# Substitutions in a minibinder against universal stress protein UspA

The starting design was a 79-residue minibinder that sat with one strand and one helix against universal stress protein UspA from Comamonadaceae. Every structure and outcome here came from a structure prediction model, and no binding was measured.

Target sequence: MTILVAYVPRPEGRAALDKGIEIAKRRQEPLMVVNAGPGGQQEDTSLAAGYEVERVEELLAAQGITAEFKQFVRGKSAVDEINDLVESRDISVLVIGLRRRTAVGKLILGSVAQELLMTVSCPVLCVKAAGA

Starting design: MIYIFFKLEKNEKELIKLLKKAAEEIEKVFKDKENNKVKITKYGLLITPEDADDEEIDKVIDILNKTGKEFEEILKKLQ

The predicted pose of the binder on its target:
């Protein structure tokens, strides 16, 4: 089975990535890290820039595990891309990051996270970004 | 805080029974039951493993993967 991480270049995305690496190491399972969005005329801040892709790939290469990073920018939402992966692969757990509310530390459940929880057919592990 | 969620696809008696069995198995995994919770919701199974260690988390993942395969078998019979 494979650990799937839904990565975004934000603190909650890094928290999910770090947790996914921990789990993949401990369980001796392959790790797949996905960054996805439709693309378009405006920049999508959920898509990793080239230097961020390189940083993630370097991080994964240093972990001593079977890992890959894939970026999908082909007119499909992140939710659709992740569901396609869950349907086509044997995913043991999907790891996603949740934002914190700044004032009270409550979880902010974004539209992507909410839709993933309601649609994917595998277990979903939700990780909060570290405080600071 | 970490949440583990497992979706309930259909409101079938056989599937609900399977989720209840999984919830009971997961509750037995946790050493500290005061801070670790398992809840069956109308949308699925919600686990809040607040103070669970790595071994406990892995056992929960294993139970859910087994449950998911049993779910698929039941869903095939319903077709």
């Amino acid at each position: 089975m494979t650990i799937l991480v839904a990565y975004v270049p934000r603190p909650e995305g890094r928290a999910a990535l770090d947790k996914g690496i921990e789990i993949a190491k401990r369980r001796q399972e392959p790790l797949m890290v996905v960054n996805a969005g439709p693309g378009g005329q405006q920049e999508d801040t959920s898509l990793a820039a080239g230097y961020e892709v390189e940083r993630v790939e370097e991080l994964l290469a240093a972990q001593g595990i079977t890992a890959e990073f894939k970026q999908f920018v082909r007119g499909k939402s992140a939710v659709d891309e992740i569901n396609d992966l869950v349907e086509s692969r044997d995913i043991s757990v999907l790891v996603i990051g949740l934002r914190r509310r700044t004032a009270v530390g409550k979880l902010i459940l974004g539209s992507v996270a909410q839709e993933l929880l309601m649609t994917v057919s595998c277990p979903v592990l939700c990780v909060k970004a570290a405080g600071a | 805080m970490i949440y583990i969620f497992f979706k309930l696809e259909k409101n079938e008696k056989e599937l609900i029974k399977l989720l209840k069995k999984a919830a009971e198995e997961i509750e037995k995994v946790f050493k500290d039951k005061e801070n670790n919770k398992v809840k069956i919701t109308k949308y699925g199974l919600l686990i809040t493993p607040e103070d669970a260690d790595d071994e406990e988390i892995d056992k929960v993942i294993d139970i859910l993967n087994k449950t998911g395969k049993e779910f698929e078998e039941i869903l095939k019979k319903l077709q």

The binder's first strand paired with a target strand, with backbone hydrogen bonds running from binder Met1, Tyr3 and Phe5 to target Lys128, Cys126 and Val124, respectively. Binder Lys7 and Tyr43 lay against target Met118. On the binder's second helix, Asp54, Asp58 and Asp62 formed salt bridges with the target's Arg26 and Arg27 pair, while Ile61 rested on target Arg27 and Leu64 on target Pro123.

## Trial 1: threonine in place of Asp62

Threonine in place of binder Asp62 was predicted to be harmless, and the starting design remained the incumbent. The salt bridge to target Arg27 became a hydrogen bond, and binder Asp58 also lost its bridge to that arginine. Charge pairing with Arg27 therefore appeared dispensable.

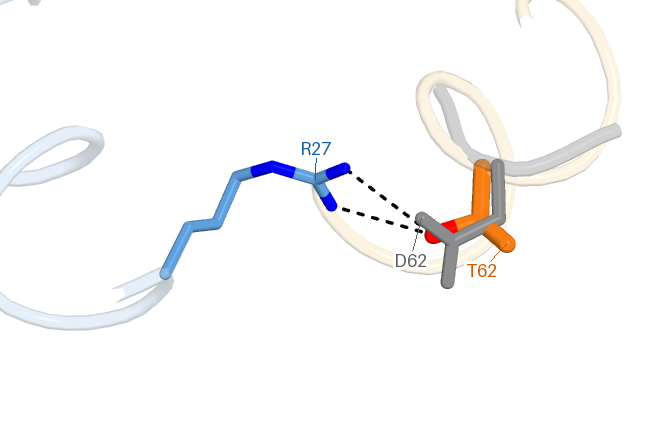
Threonine (orange) in place of binder Asp62 (gray), with target Arg27 (blue). Each close-up shows one of several predicted models, with close polar atoms joined by dashes; the text goes by what most predictions agree on, which may be fewer bonds.

## Trial 2: serine in place of Tyr3

With serine in place of binder Tyr3, the design ranked about level with the incumbent, which was retained. The ring's packing against target Leu107 and Cys126 disappeared, but the backbone hydrogen bond to Cys126 survived. Binder Met1 picked up contact with Leu107, perhaps compensating.

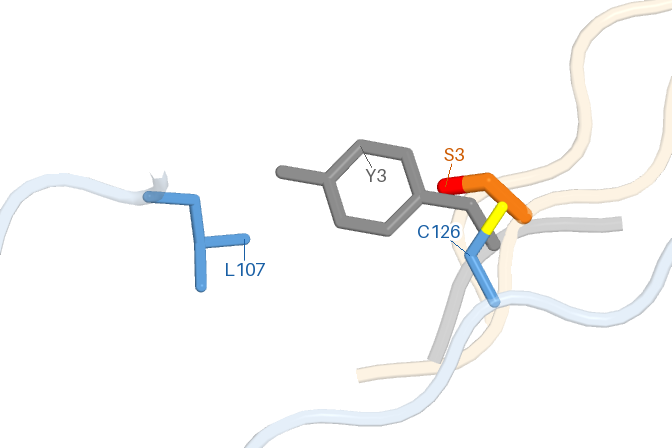
Serine in place of binder Tyr3, with target Leu107 and Cys126.

## Trial 3: histidine in place of Asp58

Histidine in place of binder Asp58 was predicted to destabilize the complex greatly. It still lay against target Arg26 and Arg27 and also reached Ile23, but both salt bridges were gone. Extra packing from a mostly neutral ring apparently could not replace the negative charge.

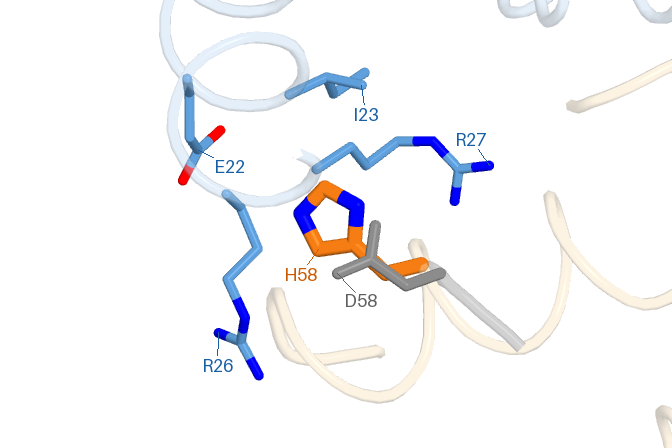
Histidine in place of binder Asp58, with target Glu22, Ile23, Arg26 and Arg27.

## Trial 4: valine in place of Leu64

Valine in place of binder Leu64 ranked far lower than the incumbent. Both residues touched target Pro123, so the contacts did not explain the drop. Valine's shorter reach and poorer fit to helices may have contributed.

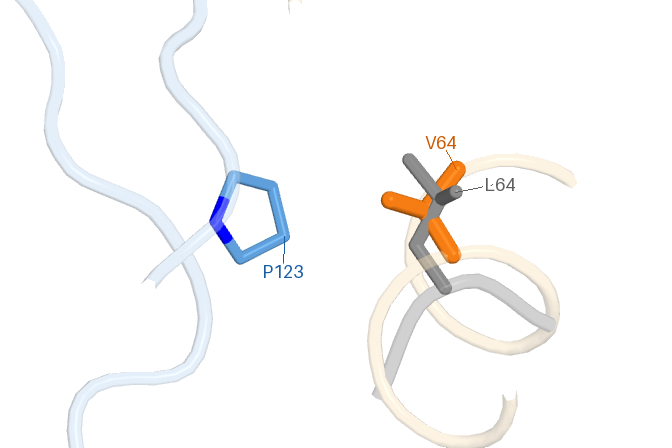
Valine in place of binder Leu64, with target Pro123.

## Trial 5: tryptophan in place of Asp58

With tryptophan in place of binder Asp58, the design was far less likely to bind, by the model. Aspartate had bridged target Arg26 and Arg27, whereas this variant could not be placed reliably. As with histidine, a bulky ring displacing the charge was a plausible cause.

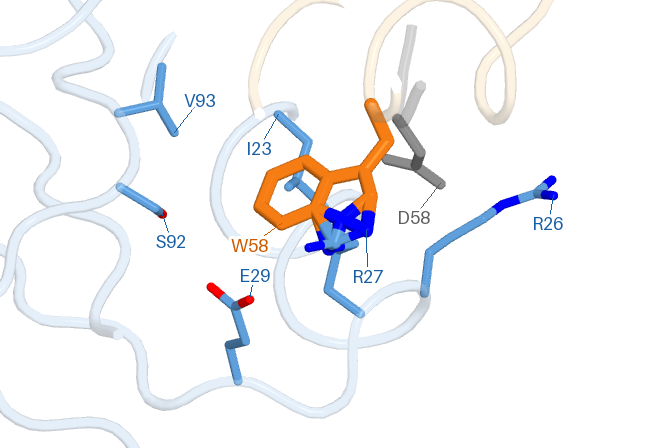
Tryptophan in place of binder Asp58, with target Ile23, Arg26, Arg27, Glu29, Ser92 and Val93.

## Trial 6: tryptophan in place of Asp54

Tryptophan in place of binder Asp54 was expected to hurt. It removed a like-charge approach to target Glu22 and settled against target Ile23 and Arg26. However, the position's salt bridge to Arg26 vanished, as did the one from binder Asp58, and these losses probably outweighed the gains.

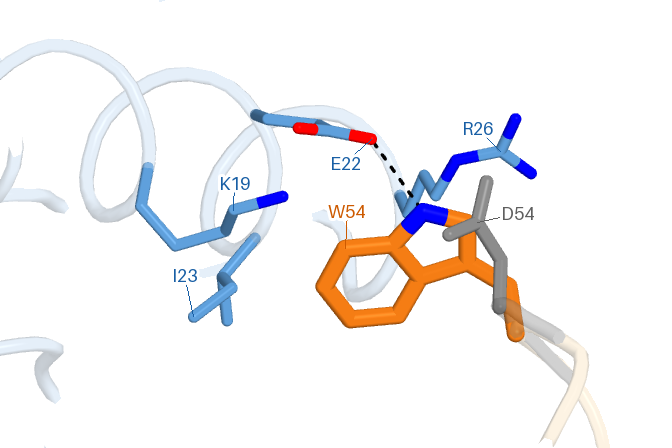
Tryptophan in place of binder Asp54, with target Lys19, Glu22, Ile23 and Arg26.

## Trial 7: isoleucine in place of Phe5

Isoleucine in place of binder Phe5 was predicted to be neutral and was not adopted. It preserved the contact with target Leu117 and the backbone hydrogen bond to target Val124, suggesting that a branched hydrophobic side chain could do the work of the aromatic ring.

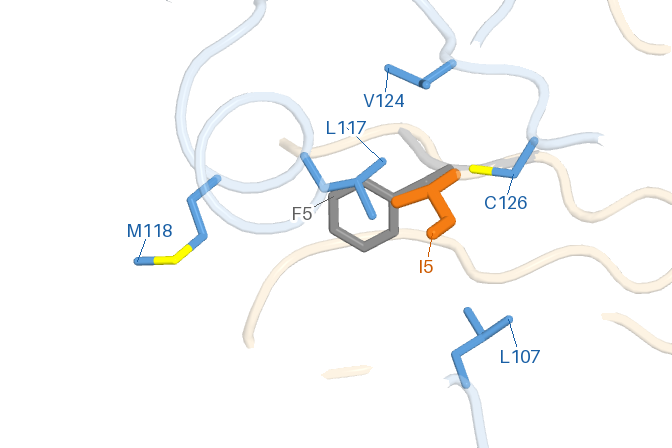
Isoleucine in place of binder Phe5, with target Leu107, Leu117, Met118, Val124 and Cys126.

## Trial 8: glycine in place of Met1

Glycine in place of binder Met1 ranked lower than the incumbent. The backbone hydrogen bond to target Lys128 remained, but the packing against that residue was lost. Glycine's flexibility may also have loosened the end of the chain.

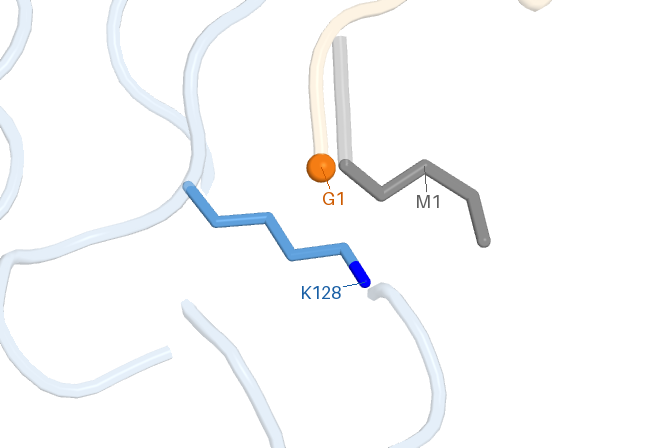
Glycine in place of binder Met1, with target Lys128.

## Trial 9: histidine in place of Leu64

Histidine in place of binder Leu64 was predicted to be harmful. It kept leucine's contact with target Pro123, added Cys122 and hydrogen-bonded to the backbone of target Ser121. The binder also moved, its Met1 now pairing with target Cys126 instead of Lys128, and its Tyr3 with target Val124. This slip in strand register may have cost more than the new contacts offered.

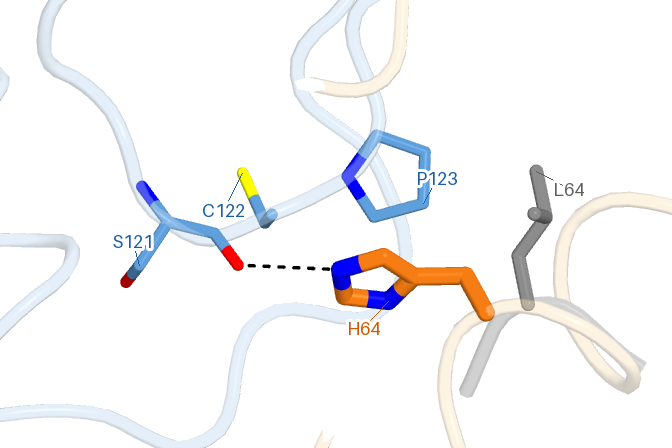
Histidine in place of binder Leu64, with target Ser121, Cys122 and Pro123.

## Trial 10: glutamate in place of Lys7

Glutamate in place of binder Lys7 was predicted to destabilize the complex. Lysine had lain along target Met118 and Thr119 and hydrogen-bonded to the Thr119 backbone. Glutamate found no lasting partner, and the binder slid, its Met1 moving from target Lys128 to Cys126. A carboxylate cannot donate a hydrogen bond to a backbone carbonyl, so the strand may have lost an anchor.

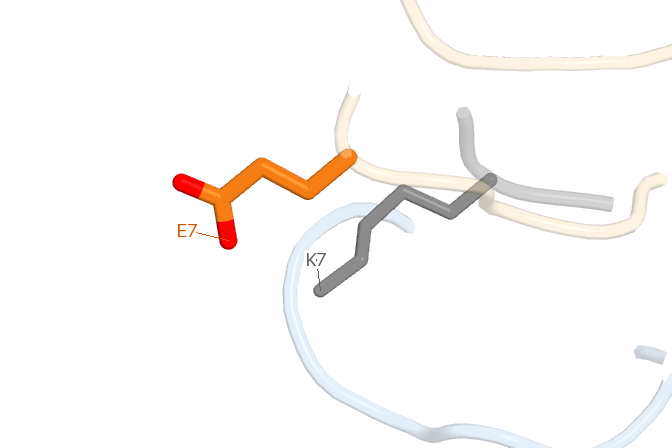
Glutamate in place of binder Lys7, with the old binder laid onto the new pose.

## Trial 11: tryptophan in place of Ile61

Tryptophan in place of binder Ile61 was expected to hurt severely. Isoleucine had rested against target Arg27, but the variant gave no dependable binding arrangement. The large ring may not have fitted between the helix and the target.

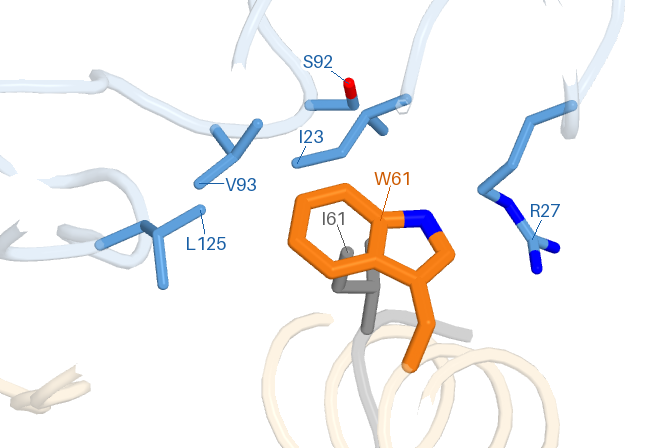
Tryptophan in place of binder Ile61, with target Ile23, Arg27, Ser92, Val93 and Leu125.

## Trial 12: glutamine in place of Asp54

With glutamine in place of binder Asp54, the design ranked far lower. A hydrogen bond replaced the like-charge approach to target Glu22, and contact with target Arg26 persisted without the salt bridge. Together with the tryptophan result, this suggested that pairing charges with Arg26 mattered more than relieving repulsion from Glu22.

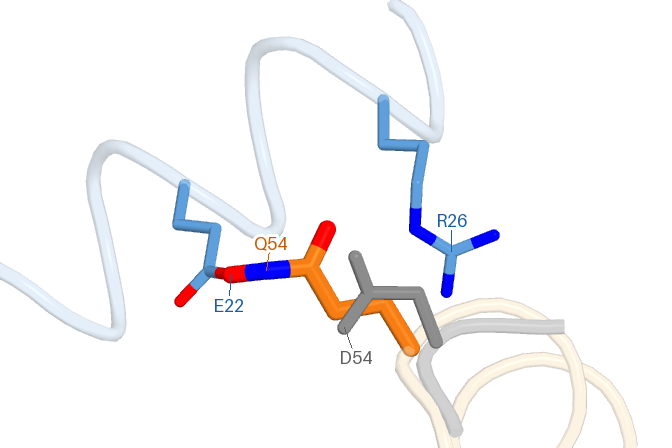
Glutamine in place of binder Asp54, with target Glu22 and Arg26.

## Trial 13: aspartate in place of Tyr43

Aspartate in place of binder Tyr43 was predicted to stabilize the complex, and this design became the incumbent. The loop residue touched target Met118 before and after, while binder Ile2 gained contact with target Val127. These small differences did not clearly account for the improvement.

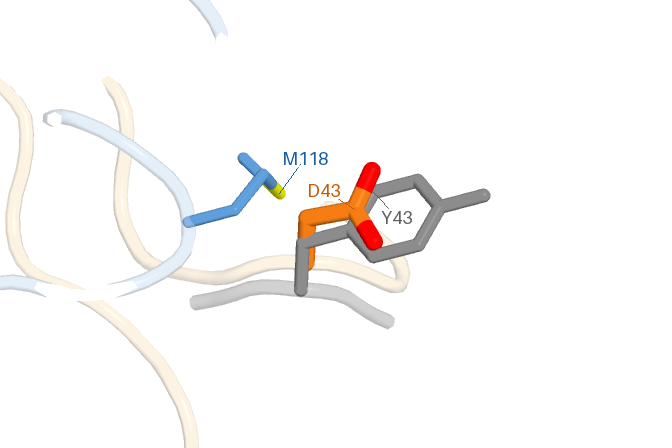
Aspartate in place of binder Tyr43, with target Met118.

## Trial 14: glutamate in place of Thr41

Glutamate in place of binder Thr41 ranked lower than the new incumbent. Neither residue made steady contact with the target from this second-strand position. Binder Lys7 lost its packing against target Thr119 and gained a hydrogen bond to the backbone of target Met118, so the effect may have been indirect.

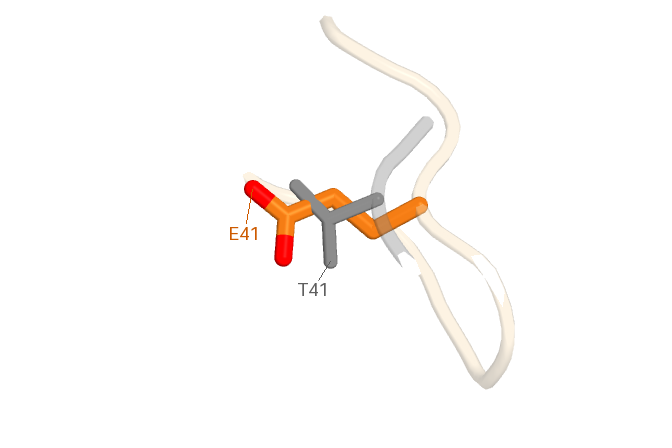
Glutamate in place of binder Thr41.

## Trial 15: glutamine in place of Ile61

Glutamine in place of binder Ile61 was predicted to be very harmful. It kept the contact with target Arg27, reached target Val93 and hydrogen-bonded to target Ser92. The added contacts did not explain the result, though partly burying a polar amide may have been costly.

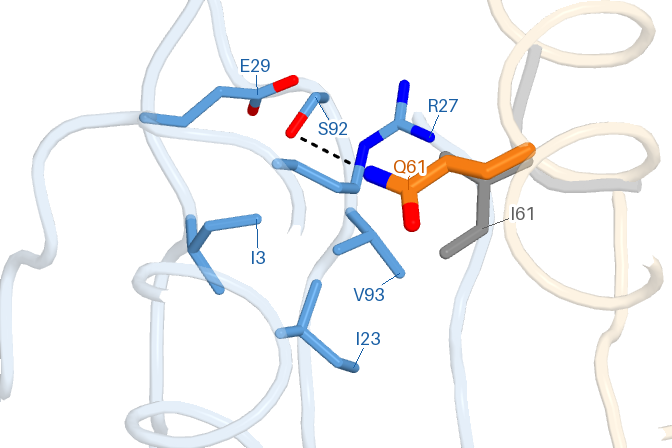
Glutamine in place of binder Ile61, with target Ile3, Ile23, Arg27, Glu29, Ser92 and Val93.

## Trial 16: threonine in place of Ile61

Threonine in place of binder Ile61 left the design much less likely to bind, by the model. The predicted placement was too uncertain to show whether contact with target Arg27 survived. Threonine is branched like isoleucine but smaller and polar, so the substitutions here together pointed to a need for a medium-sized hydrophobic residue.

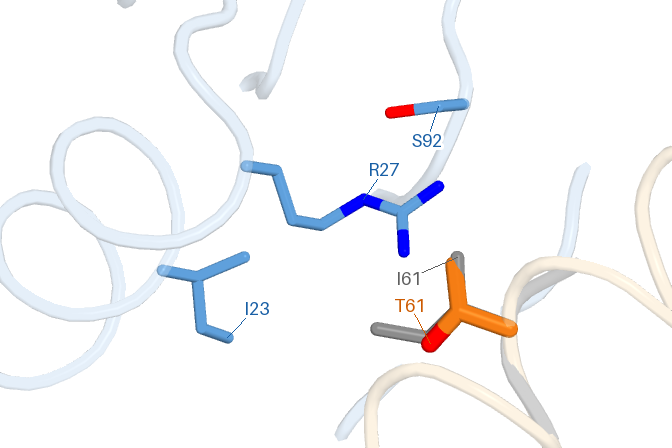
Threonine in place of binder Ile61, with target Ile23, Arg27 and Ser92.

## Trial 17: leucine in place of Pro49

Leucine in place of binder Pro49 was expected to help and was carried forward. Neither residue steadily touched the target. Elsewhere, binder Ile61 reached target Val93, binder Ile2 exchanged target Val127 for Lys19, and binder Lys7 gained hydrogen bonding to the target Thr119 backbone, while binder Met1 lost its backbone bond to target Lys128. Proline lacks a backbone amide hydrogen and often disrupts sheets, so leucine may have steadied the binder's third strand.

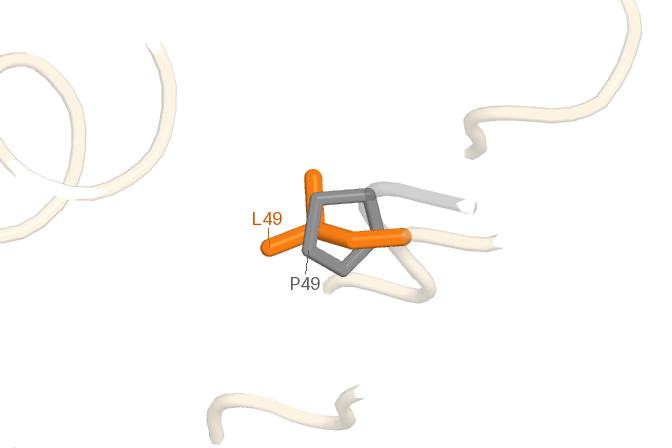
Leucine in place of binder Pro49.

## The final design

The best design carried aspartate in place of Tyr43 and leucine in place of Pro49. It ranked far higher than the start, and its interface was predicted with confidence.

Final design: MIYIFFKLEKNEKELIKLLKKAAEEIEKVFKDKENNKVKITKDGLLITLEDADDEEIDKVIDILNKTGKEFEEILKKLQ

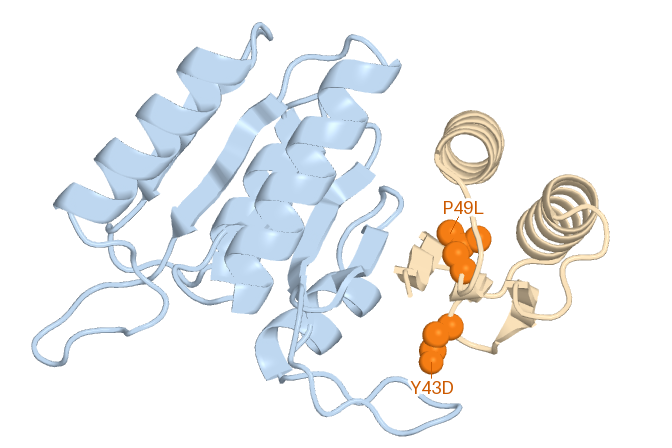
The final complex, with the target in pale blue, the binder in pale orange, and binder Asp43 and Leu49 as orange spheres.

## What this target wanted from a binder

The predictions favored a binder strand paired with target Val124 and Cys126. Its side chains had some latitude, since serine at binder position 3 and isoleucine at 5 were each tolerated. At its ends, methionine was preferred to glycine at position 1, and lysine, which reached the target Thr119 backbone, to glutamate at 7.

On the binder's helix, the predictions favored aspartates at 54 and 58 facing target Arg26, whereas neutral threonine sufficed at 62. They also favored medium-sized hydrophobic side chains, namely isoleucine at 61 against target Arg27 and Val93, and leucine at 64 against target Pro123. The substitutions to avoid removed the charge at 54 or 58, put a bulky or polar residue at 61, or put valine or histidine at 64, even when they added contacts.

Elsewhere in the binder, the predictions favored aspartate over tyrosine at 43, beside target Met118. Away from the interface, they preferred threonine to glutamate at 41 and leucine to proline at 49, possibly because these better supported the fold that presented the strand and helix.